Target, a DNA-binding protein from Bacteria candidate phyla: MKPPRHAVRSLAPRILVAAALMVLSGCQGATPIKTLLDNPGQFDGKTVRIAGNVTSSVGVFGTGAYQVDDGTGTLIVVSKEGGAPREGAQVAVKGVFRAAFTFKTETAAVLLESERTTR

Starting nanobody, numbered sequentially along its chain: QVQLQESGGGLVQAGGSLRLSCKASGITLSRYNTTWYRQAPGKERELVALIWSNGNTFTVDSVKGRFTISRDNVQNTVYLEMNNLKPEDTAVYYCNAQRRRTDEDYWGQGTQVTVSS

Predicted complex (target, then binder):
Amino acid sequence: MKPPRHAVRSLAPRILVAAALMVLSGCQGATPIKTLLDNPGQFDGKTVRIAGNVTSSVGVFGTGAYQVDDGTGTLIVVSKEGGAPREGAQVAVKGVFRAAFTFKTETAAVLLESERTTR
Amino acid sequence: QVQLQESGGGLVQAGGSLRLSCKASGITLSRYNTTWYRQAPGKERELVALIWSNGNTFTVDSVKGRFTISRDNVQNTVYLEMNNLKPEDTAVYYCNAQRRRTDEDYWGQGTQVTVSS
């Protein structure tokens, strides 16, 4: 009845609550965007987590890009398959951080999304 | 009526340069997020570069340092300057303007870029 998937979690209520609290708190596993932008060499190529509000987004054919503002800074997130969340959504995002390049480009630092939770 | 018209495509030798233009009518591009996508034969359409309504830009890693997106608000045109072109850049390039708050999504018909080796 209530899907067999949840049944694999005999300790799931506790684990699920702990995971939900981590997601709802957002900040316990999340790195502030300012920290990433202030330390680009340290985080370039590393998997990180951020959490914040989506301030702008574009998306088509399952791909998309969106900006996340966590109160300390903003970071562009690129999604290849999950599309982009709506503007105004609260998200927690896991992905690979790529530092900004200073060559003639205007490209800011970016997070290449691997997982997203939207509220 | 809203129209996005791409131009500037063509045939170019590897290492060459092209500038694509996306001229809009019926909307003011500075109020939209504008994106260049490309689609090579037999492949899925992929994001290449975008310029947000506020003017901030992004380009994907595969073209970073070679492609630059910009917007001219007087001409209501978004550009993609493409330098050091490679055969892998061969594709139809599409301009897209979105404002998701209002569910607006506009596409041009595309312009062909062919880079010969």

All structures and all shifts in binding described here were computed, not measured.

## Trial 1: position 50

Changing the binder's leucine 50, in CDR2, to glycine reduced predicted binding. The leucine had only grazed the target's Val58 and Ala65, and the glycine variant could not be placed reliably on the target. Such light contact hardly explains the loss, though removing the side chain may have left a cavity or loosened CDR2. The starting design was kept.

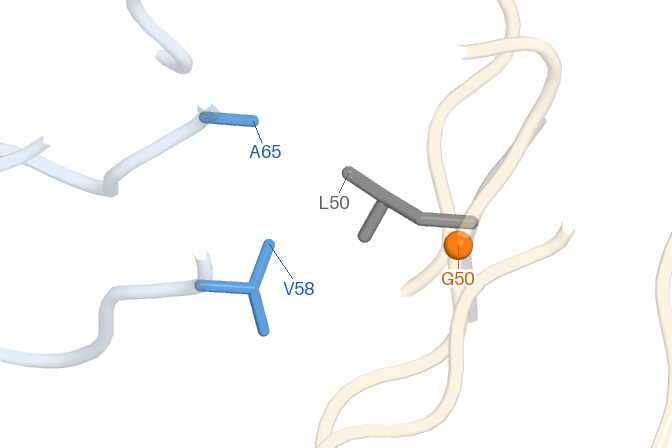
Leucine 50 to glycine near the target's Val58 and Ala65, with the old side chain gray, the new one orange and target residues blue. Each close-up shows one of several predicted models, with close polar atoms joined by dashes; the text follows the consensus of the predictions, so the two can differ.

## Trial 2: positions 57 and 58

Two CDR2 changes, threonine 57 to valine and phenylalanine 58 to leucine, were together computed to be unfavorable. The threonine had made little contact, but the phenylalanine had rested on a hydrophobic patch formed by the target's Ile76, Val78 and Val110. No dependable model of the new complex emerged. Losing the ring was a plausible cause, but the changes could not be separated, and neither was kept.

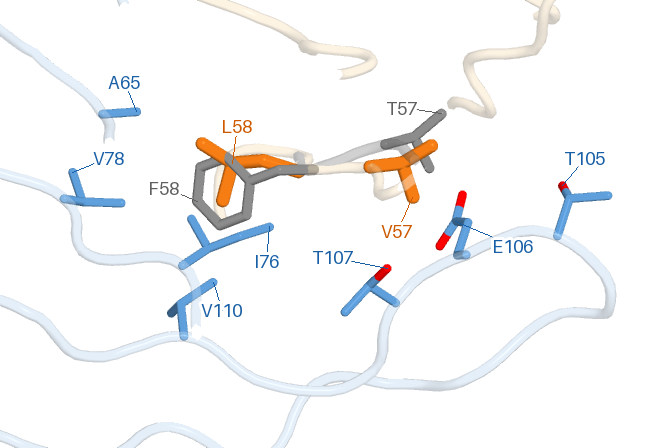
Threonine 57 to valine and phenylalanine 58 to leucine, with the target's Ile76, Val78, Glu106 and Val110.

## Trial 3: position 57

With threonine 57 changed to leucine, predicted binding was essentially unchanged. Like the threonine, the leucine only brushed the target's Ile76 and Glu106, and it also skimmed Thr105. The binder's Leu50 and Trp52 gained packing on the target's Val58 and Ile76, respectively, without evident benefit. The starting design remained the best design so far.

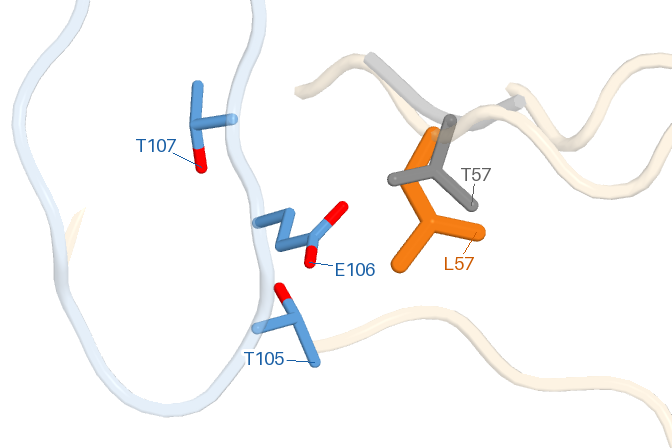
Threonine 57 to leucine beside the target's Thr105, Glu106 and Thr107.

## Trial 4: position 56

Asparagine 56 to tyrosine, also in CDR2, left predicted affinity about where it was. A marginal contact with the target's Gln67 was exchanged for an equally marginal one with Glu106. The ring apparently found no surface to settle on, and the change was not carried forward.

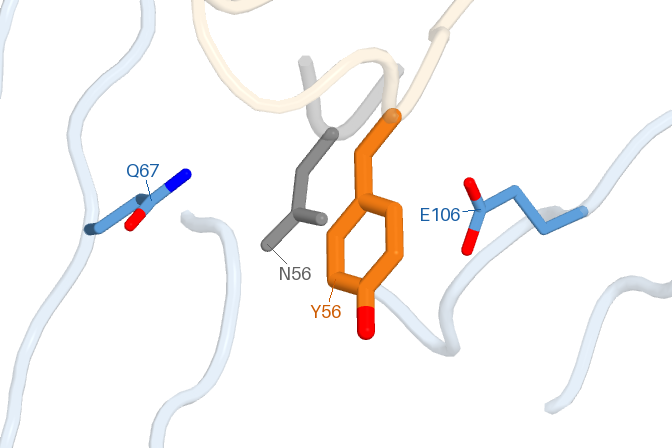
Asparagine 56 to tyrosine, with the target's Gln67 and Glu106.

## Trial 5: positions 52 and 57

Tryptophan 52 to phenylalanine and threonine 57 to serine, both in CDR2, together increased predicted affinity greatly. The tryptophan had lain across the target's Ser56, Ser57, Ala65, Tyr66 and Gln67. The phenylalanine covered much the same area, giving up Ser57 and reaching Ile76, while the new serine lightly touched the target's Ile76, Thr107 and Ala108.

The binder's Asn54 and Asn56 both gained hydrogen bonds to the target's Gln67, although its Lys64 came close to the target's like-charged Arg98. The smaller side chains may have let CDR2 sit more snugly, but neither could be credited alone. This became the best design so far.

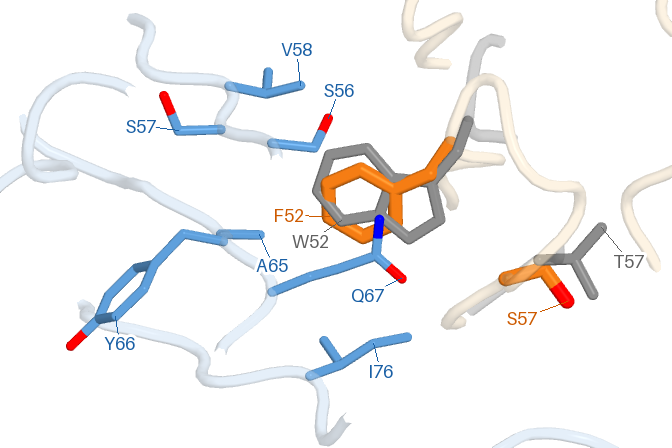
Tryptophan 52 to phenylalanine and threonine 57 to serine, with the target's Ser56, Ser57, Ala65, Tyr66, Gln67 and Ile76.

## Trial 6: position 58

Predicted binding was weaker when phenylalanine 58 was changed to isoleucine. The ring had spanned the target's Ile76, Val78 and Val110, whereas the isoleucine packed only against Ile76. New packing between the binder's Leu50 and the target's Val58 did not compensate. This patch seemed to need the reach of a broad ring as well as hydrophobicity, and the phenylalanine stayed.

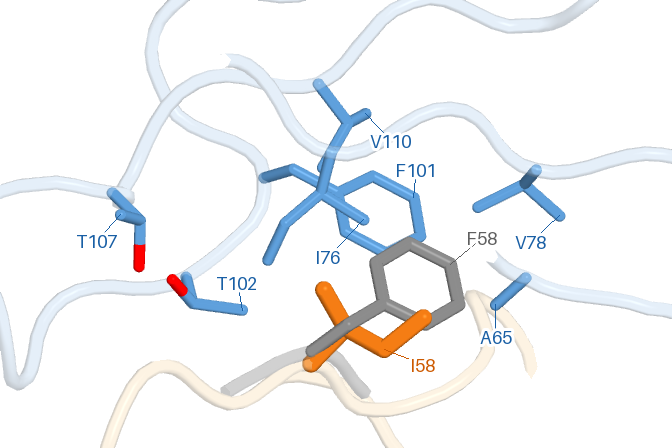
Phenylalanine 58 to isoleucine over the target's Ile76, Val78 and Val110.

## Trial 7: position 56

The variant with asparagine 56 changed to phenylalanine was inferior by the score. The asparagine had hydrogen-bonded to the target's Gln67 and leaned on Ile76, and the ring traded both for packing on Gln67, Thr74 and Ala108. Tyrosine had been neutral here before the asparagine made those contacts, so a ring may have become costly only once there was something to displace. The change was dropped.

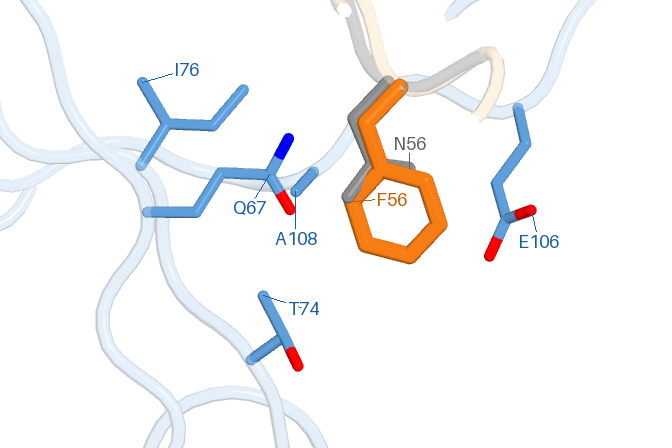
Asparagine 56 to phenylalanine among the target's Gln67, Thr74, Ile76 and Ala108.

## Trial 8: position 52

Changing phenylalanine 52 to tyrosine sharply reduced predicted binding. The phenylalanine had fitted against the target's Ser56, Ala65, Tyr66, Gln67 and Ile76, but the tyrosine variant gave no trustworthy binding geometry. Since the two differ only by a hydroxyl, the site may lack room or a hydrogen-bond partner at the ring's tip. Phenylalanine was retained.

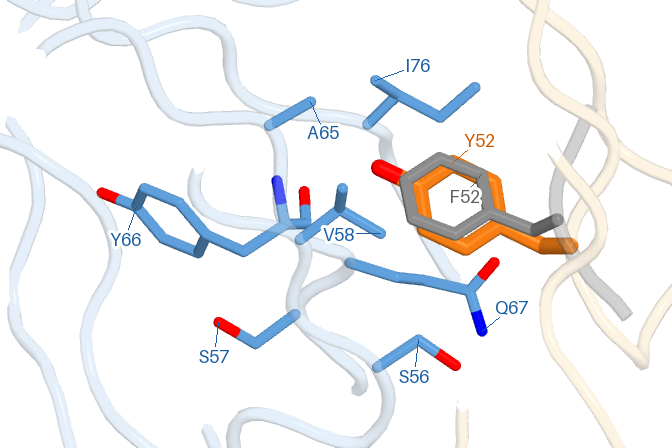
Phenylalanine 52 to tyrosine, with the target's Ser56, Ala65, Tyr66, Gln67 and Ile76.

## Trial 9: position 54

Asparagine 54 to aspartate, in CDR2, made predicted binding stronger. Both residues hydrogen-bonded to the target's Gln67, and the binder's Asn33 lost a hydrogen bond to the target's Ser56, so the contacts alone did not explain the gain. A charged carboxylate may be the better acceptor for the glutamine's amide. The aspartate was carried forward.

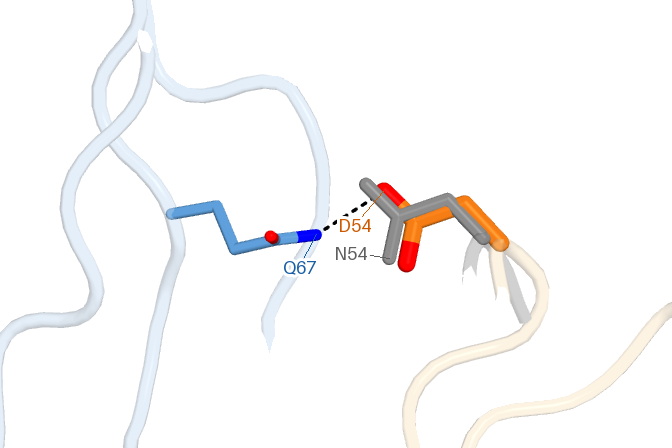
Asparagine 54 to aspartate next to the target's Gln67.

## Trial 10: position 59

When threonine 59 in CDR2 was changed to valine, predicted affinity increased. The threonine had scarcely reached the target's Thr107. The valine packed against it, and its backbone formed hydrogen bonds to the target's Thr107 and Arg98. The binder's Ser57 also gained a backbone-to-backbone hydrogen bond with the target's Ala108, while the binder's Leu50 and Lys64 packed on the target's Val58 and Arg98, respectively.

Replacing a hydroxyl with a methyl probably let this stretch lie closer to the target, outweighing a lost salt bridge between the binder's Asp103 and the target's Arg86. The variant became the best design so far.

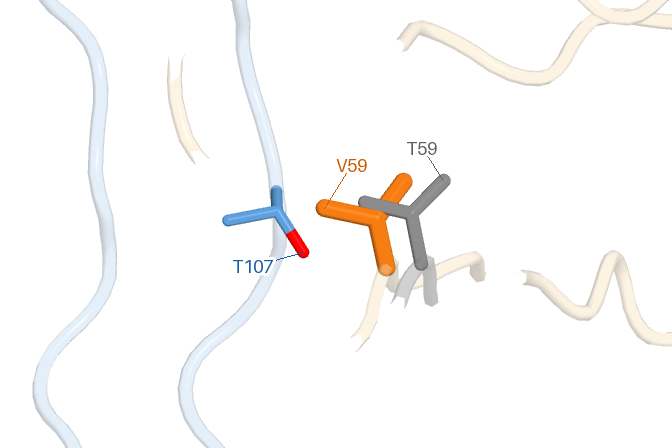
Threonine 59 to valine beside the target's Thr107.

## Trial 11: position 56

Asparagine 56 to methionine was computed to be roughly neutral. The methionine gave up the hydrogen bond to the target's Gln67 but still packed on Ile76, and elsewhere the binder's Arg100 approached the target's like-charged Arg86. The hydrogen bond thus appeared dispensable, and the retained Ile76 contact may explain why methionine was tolerated where phenylalanine was not. The asparagine was kept.

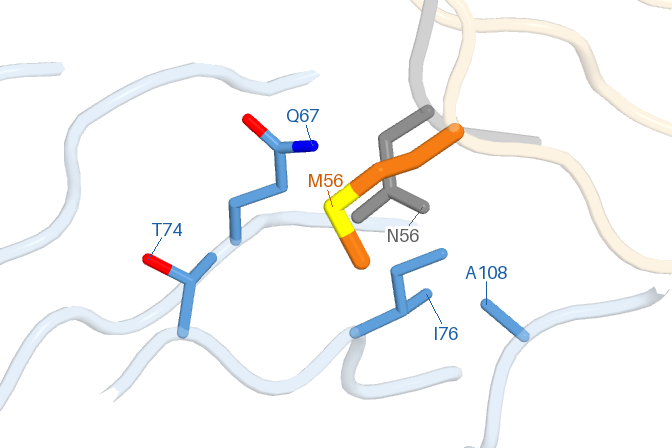
Asparagine 56 to methionine among the target's Gln67, Thr74, Ile76 and Ala108.

## Trial 12: position 98

Predicted binding was much weaker after glutamine 98, in CDR3, was changed to tyrosine. The glutamine had packed on the target's Val58 and hydrogen-bonded to the backbone of Gly59, and the tyrosine preserved only the packing. The binder's Arg100 lost its hydrogen bond to the target's Ser57, and the binder's Val59 and Lys64 lost their bond and packing, respectively, with the target's Arg98. These scattered losses suggested that the glutamine helped position the whole binder. The change was discarded.

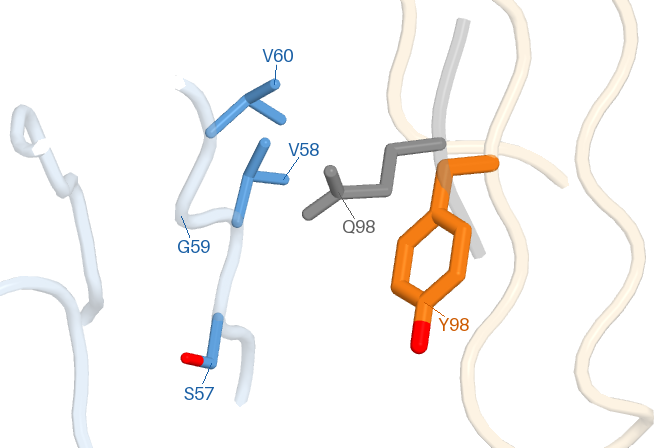
Glutamine 98 to tyrosine along the target's Ser57, Val58, Gly59 and Val60.

## Trial 13: positions 57 and 101

Serine 57 to isoleucine in CDR2, combined with arginine 101 to lysine in CDR3, decreased predicted affinity. The isoleucine lacked the serine's backbone bond to the target's Ala108, and the lysine barely reached the target's Glu87, the arginine's salt-bridge partner. The binder's Asn56, Phe58 and Val59 each lost a contact too, hinting that this part of CDR2 had shifted. This trial alone could not apportion the loss, and neither change was kept.

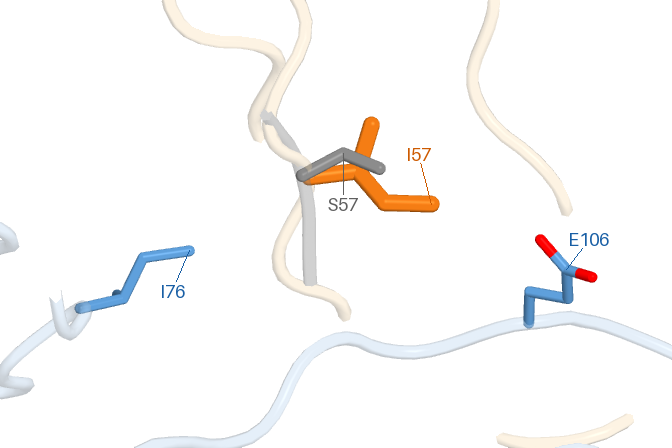
Serine 57 to isoleucine near the target's Ile76 and Glu106.

## Trial 14: position 98

Changing glutamine 98 to aspartate was computed to be unfavorable. The aspartate only skimmed the target's Ser57 and Val58 and made no bond to the Gly59 backbone. The binder's Val59 and Lys64 again lost their hold on the target's Arg98. Being shorter and unable to donate a hydrogen bond, aspartate probably could not serve as the same anchor, and the glutamine remained.

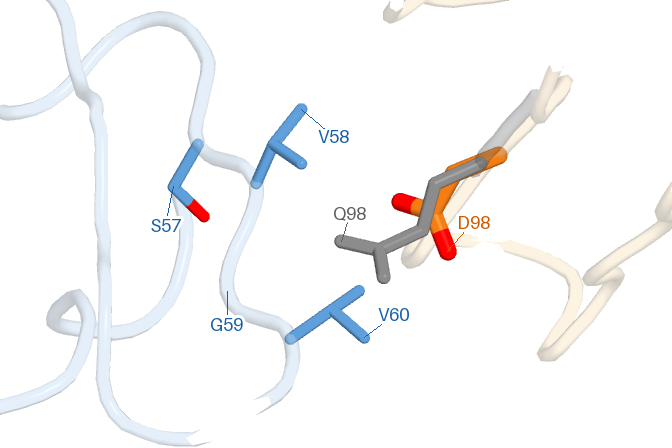
Glutamine 98 to aspartate, with the target's Ser57, Val58, Gly59 and Val60.

## Trial 15: position 101

Arginine 101 to lysine, made alone, left predicted binding about the same. The salt bridge to the target's Glu87 faded to a faint contact, and the binder's Arg100 stopped packing on the target's Ser57. That bridge seemed to contribute little, which pointed to isoleucine 57 as the likelier cause of the loss in trial 13. The best design so far kept its arginine.

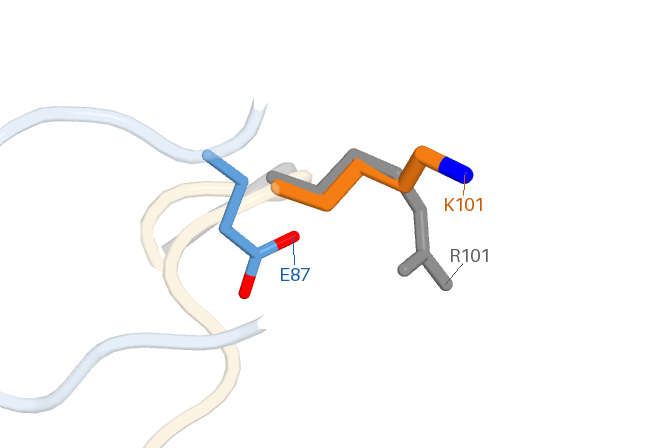
Arginine 101 to lysine beside the target's Glu87.

## Trial 16: positions 56 and 58

With asparagine 56 changed to serine and phenylalanine 58 to leucine, the design was far inferior by the score. The serine still hydrogen-bonded to the target's Gln67 but no longer packed on Ile76. The leucine held the target's Ile76, Val78 and Val110 but missed Ala65, which the ring had also covered in the best design so far. The binder's Asn33 and Leu50 lost their packing on the target's Val58, and its Leu47 came away from the target's Thr63. Shrinking both side chains may have loosened the fit, though their shares were unknown. Both changes were dropped.

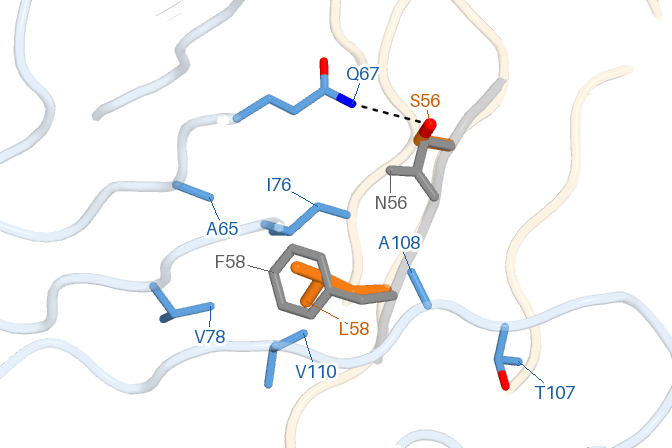
Asparagine 56 to serine and phenylalanine 58 to leucine, with the target's Ala65, Gln67, Ile76, Val78 and Val110.

## Trial 17: position 98

Glutamine 98 to valine reduced predicted binding by a large margin. The valine made no persistent contact with the target, forfeiting both the Val58 packing and the Gly59 bond. The binder's Arg100 lost its hydrogen bond to the target's Ala84 backbone, and its Arg101 lost the bridge to the target's Glu87. As with tyrosine and aspartate, removing the glutamine's amide appeared to unsettle contacts beyond its own. The change was not kept.

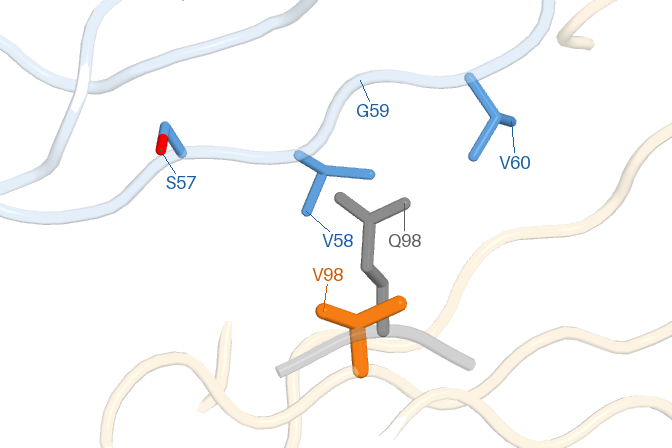
Glutamine 98 to valine near the target's Ser57, Val58, Gly59 and Val60.

## The resulting design

The best design overall came from trial 10 and carried tryptophan 52 to phenylalanine, asparagine 54 to aspartate, threonine 57 to serine and threonine 59 to valine. Its predicted binding was far stronger than the starting design's, and its interface was modelled with confidence.

Final sequence: QVQLQESGGGLVQAGGSLRLSCKASGITLSRYNTTWYRQAPGKERELVALIFSDGNSFVVDSVKGRFTISRDNVQNTVYLEMNNLKPEDTAVYYCNAQRRRTDEDYWGQGTQVTVSS

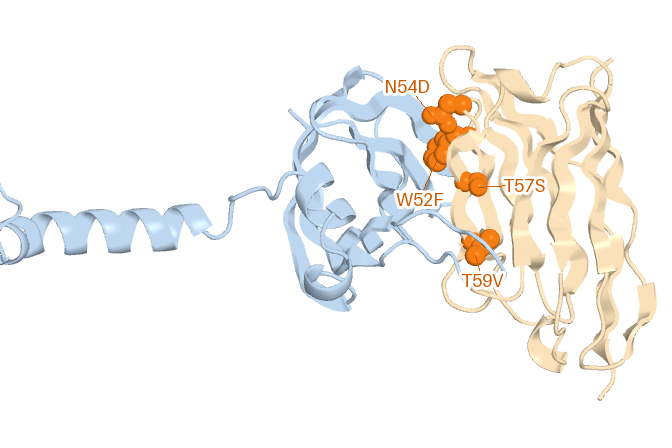
The whole final complex, with the target pale blue, the binder pale orange and the side chains that differ from the start as orange spheres.

## What the target wants

The predictions favored two phenylalanines in the binder's CDR2: one at 52, against the target's Ser56, Ala65, Tyr66, Gln67 and Ile76, and one at 58, over its Ala65, Ile76, Val78 and Val110. Around them, they favored leucine at 50, aspartate at 54 facing the target's Gln67, and serine at 57 with valine at 59, whose backbones bonded to the target's Ala108, Thr107 and Arg98. Binder position 56 accepted asparagine or methionine, both touching the target's Ile76.

In CDR3, they favored glutamine at 98 to reach the target's Gly59 backbone, while 101 tolerated arginine or lysine. Other contacts persisted but were never tested directly, including the binder's Tyr37, Arg45 and Trp107 on the target's Val60 and Phe61, its Asn33 and Arg100 on the target's Ser57 and Val58, and its Asp61 paired with the target's Arg98.

In the binder, the predictions argued against glycine at 50, tyrosine at 52, phenylalanine at 56, probably isoleucine at 57, smaller aliphatic side chains at 58, and tyrosine, aspartate or valine at 98.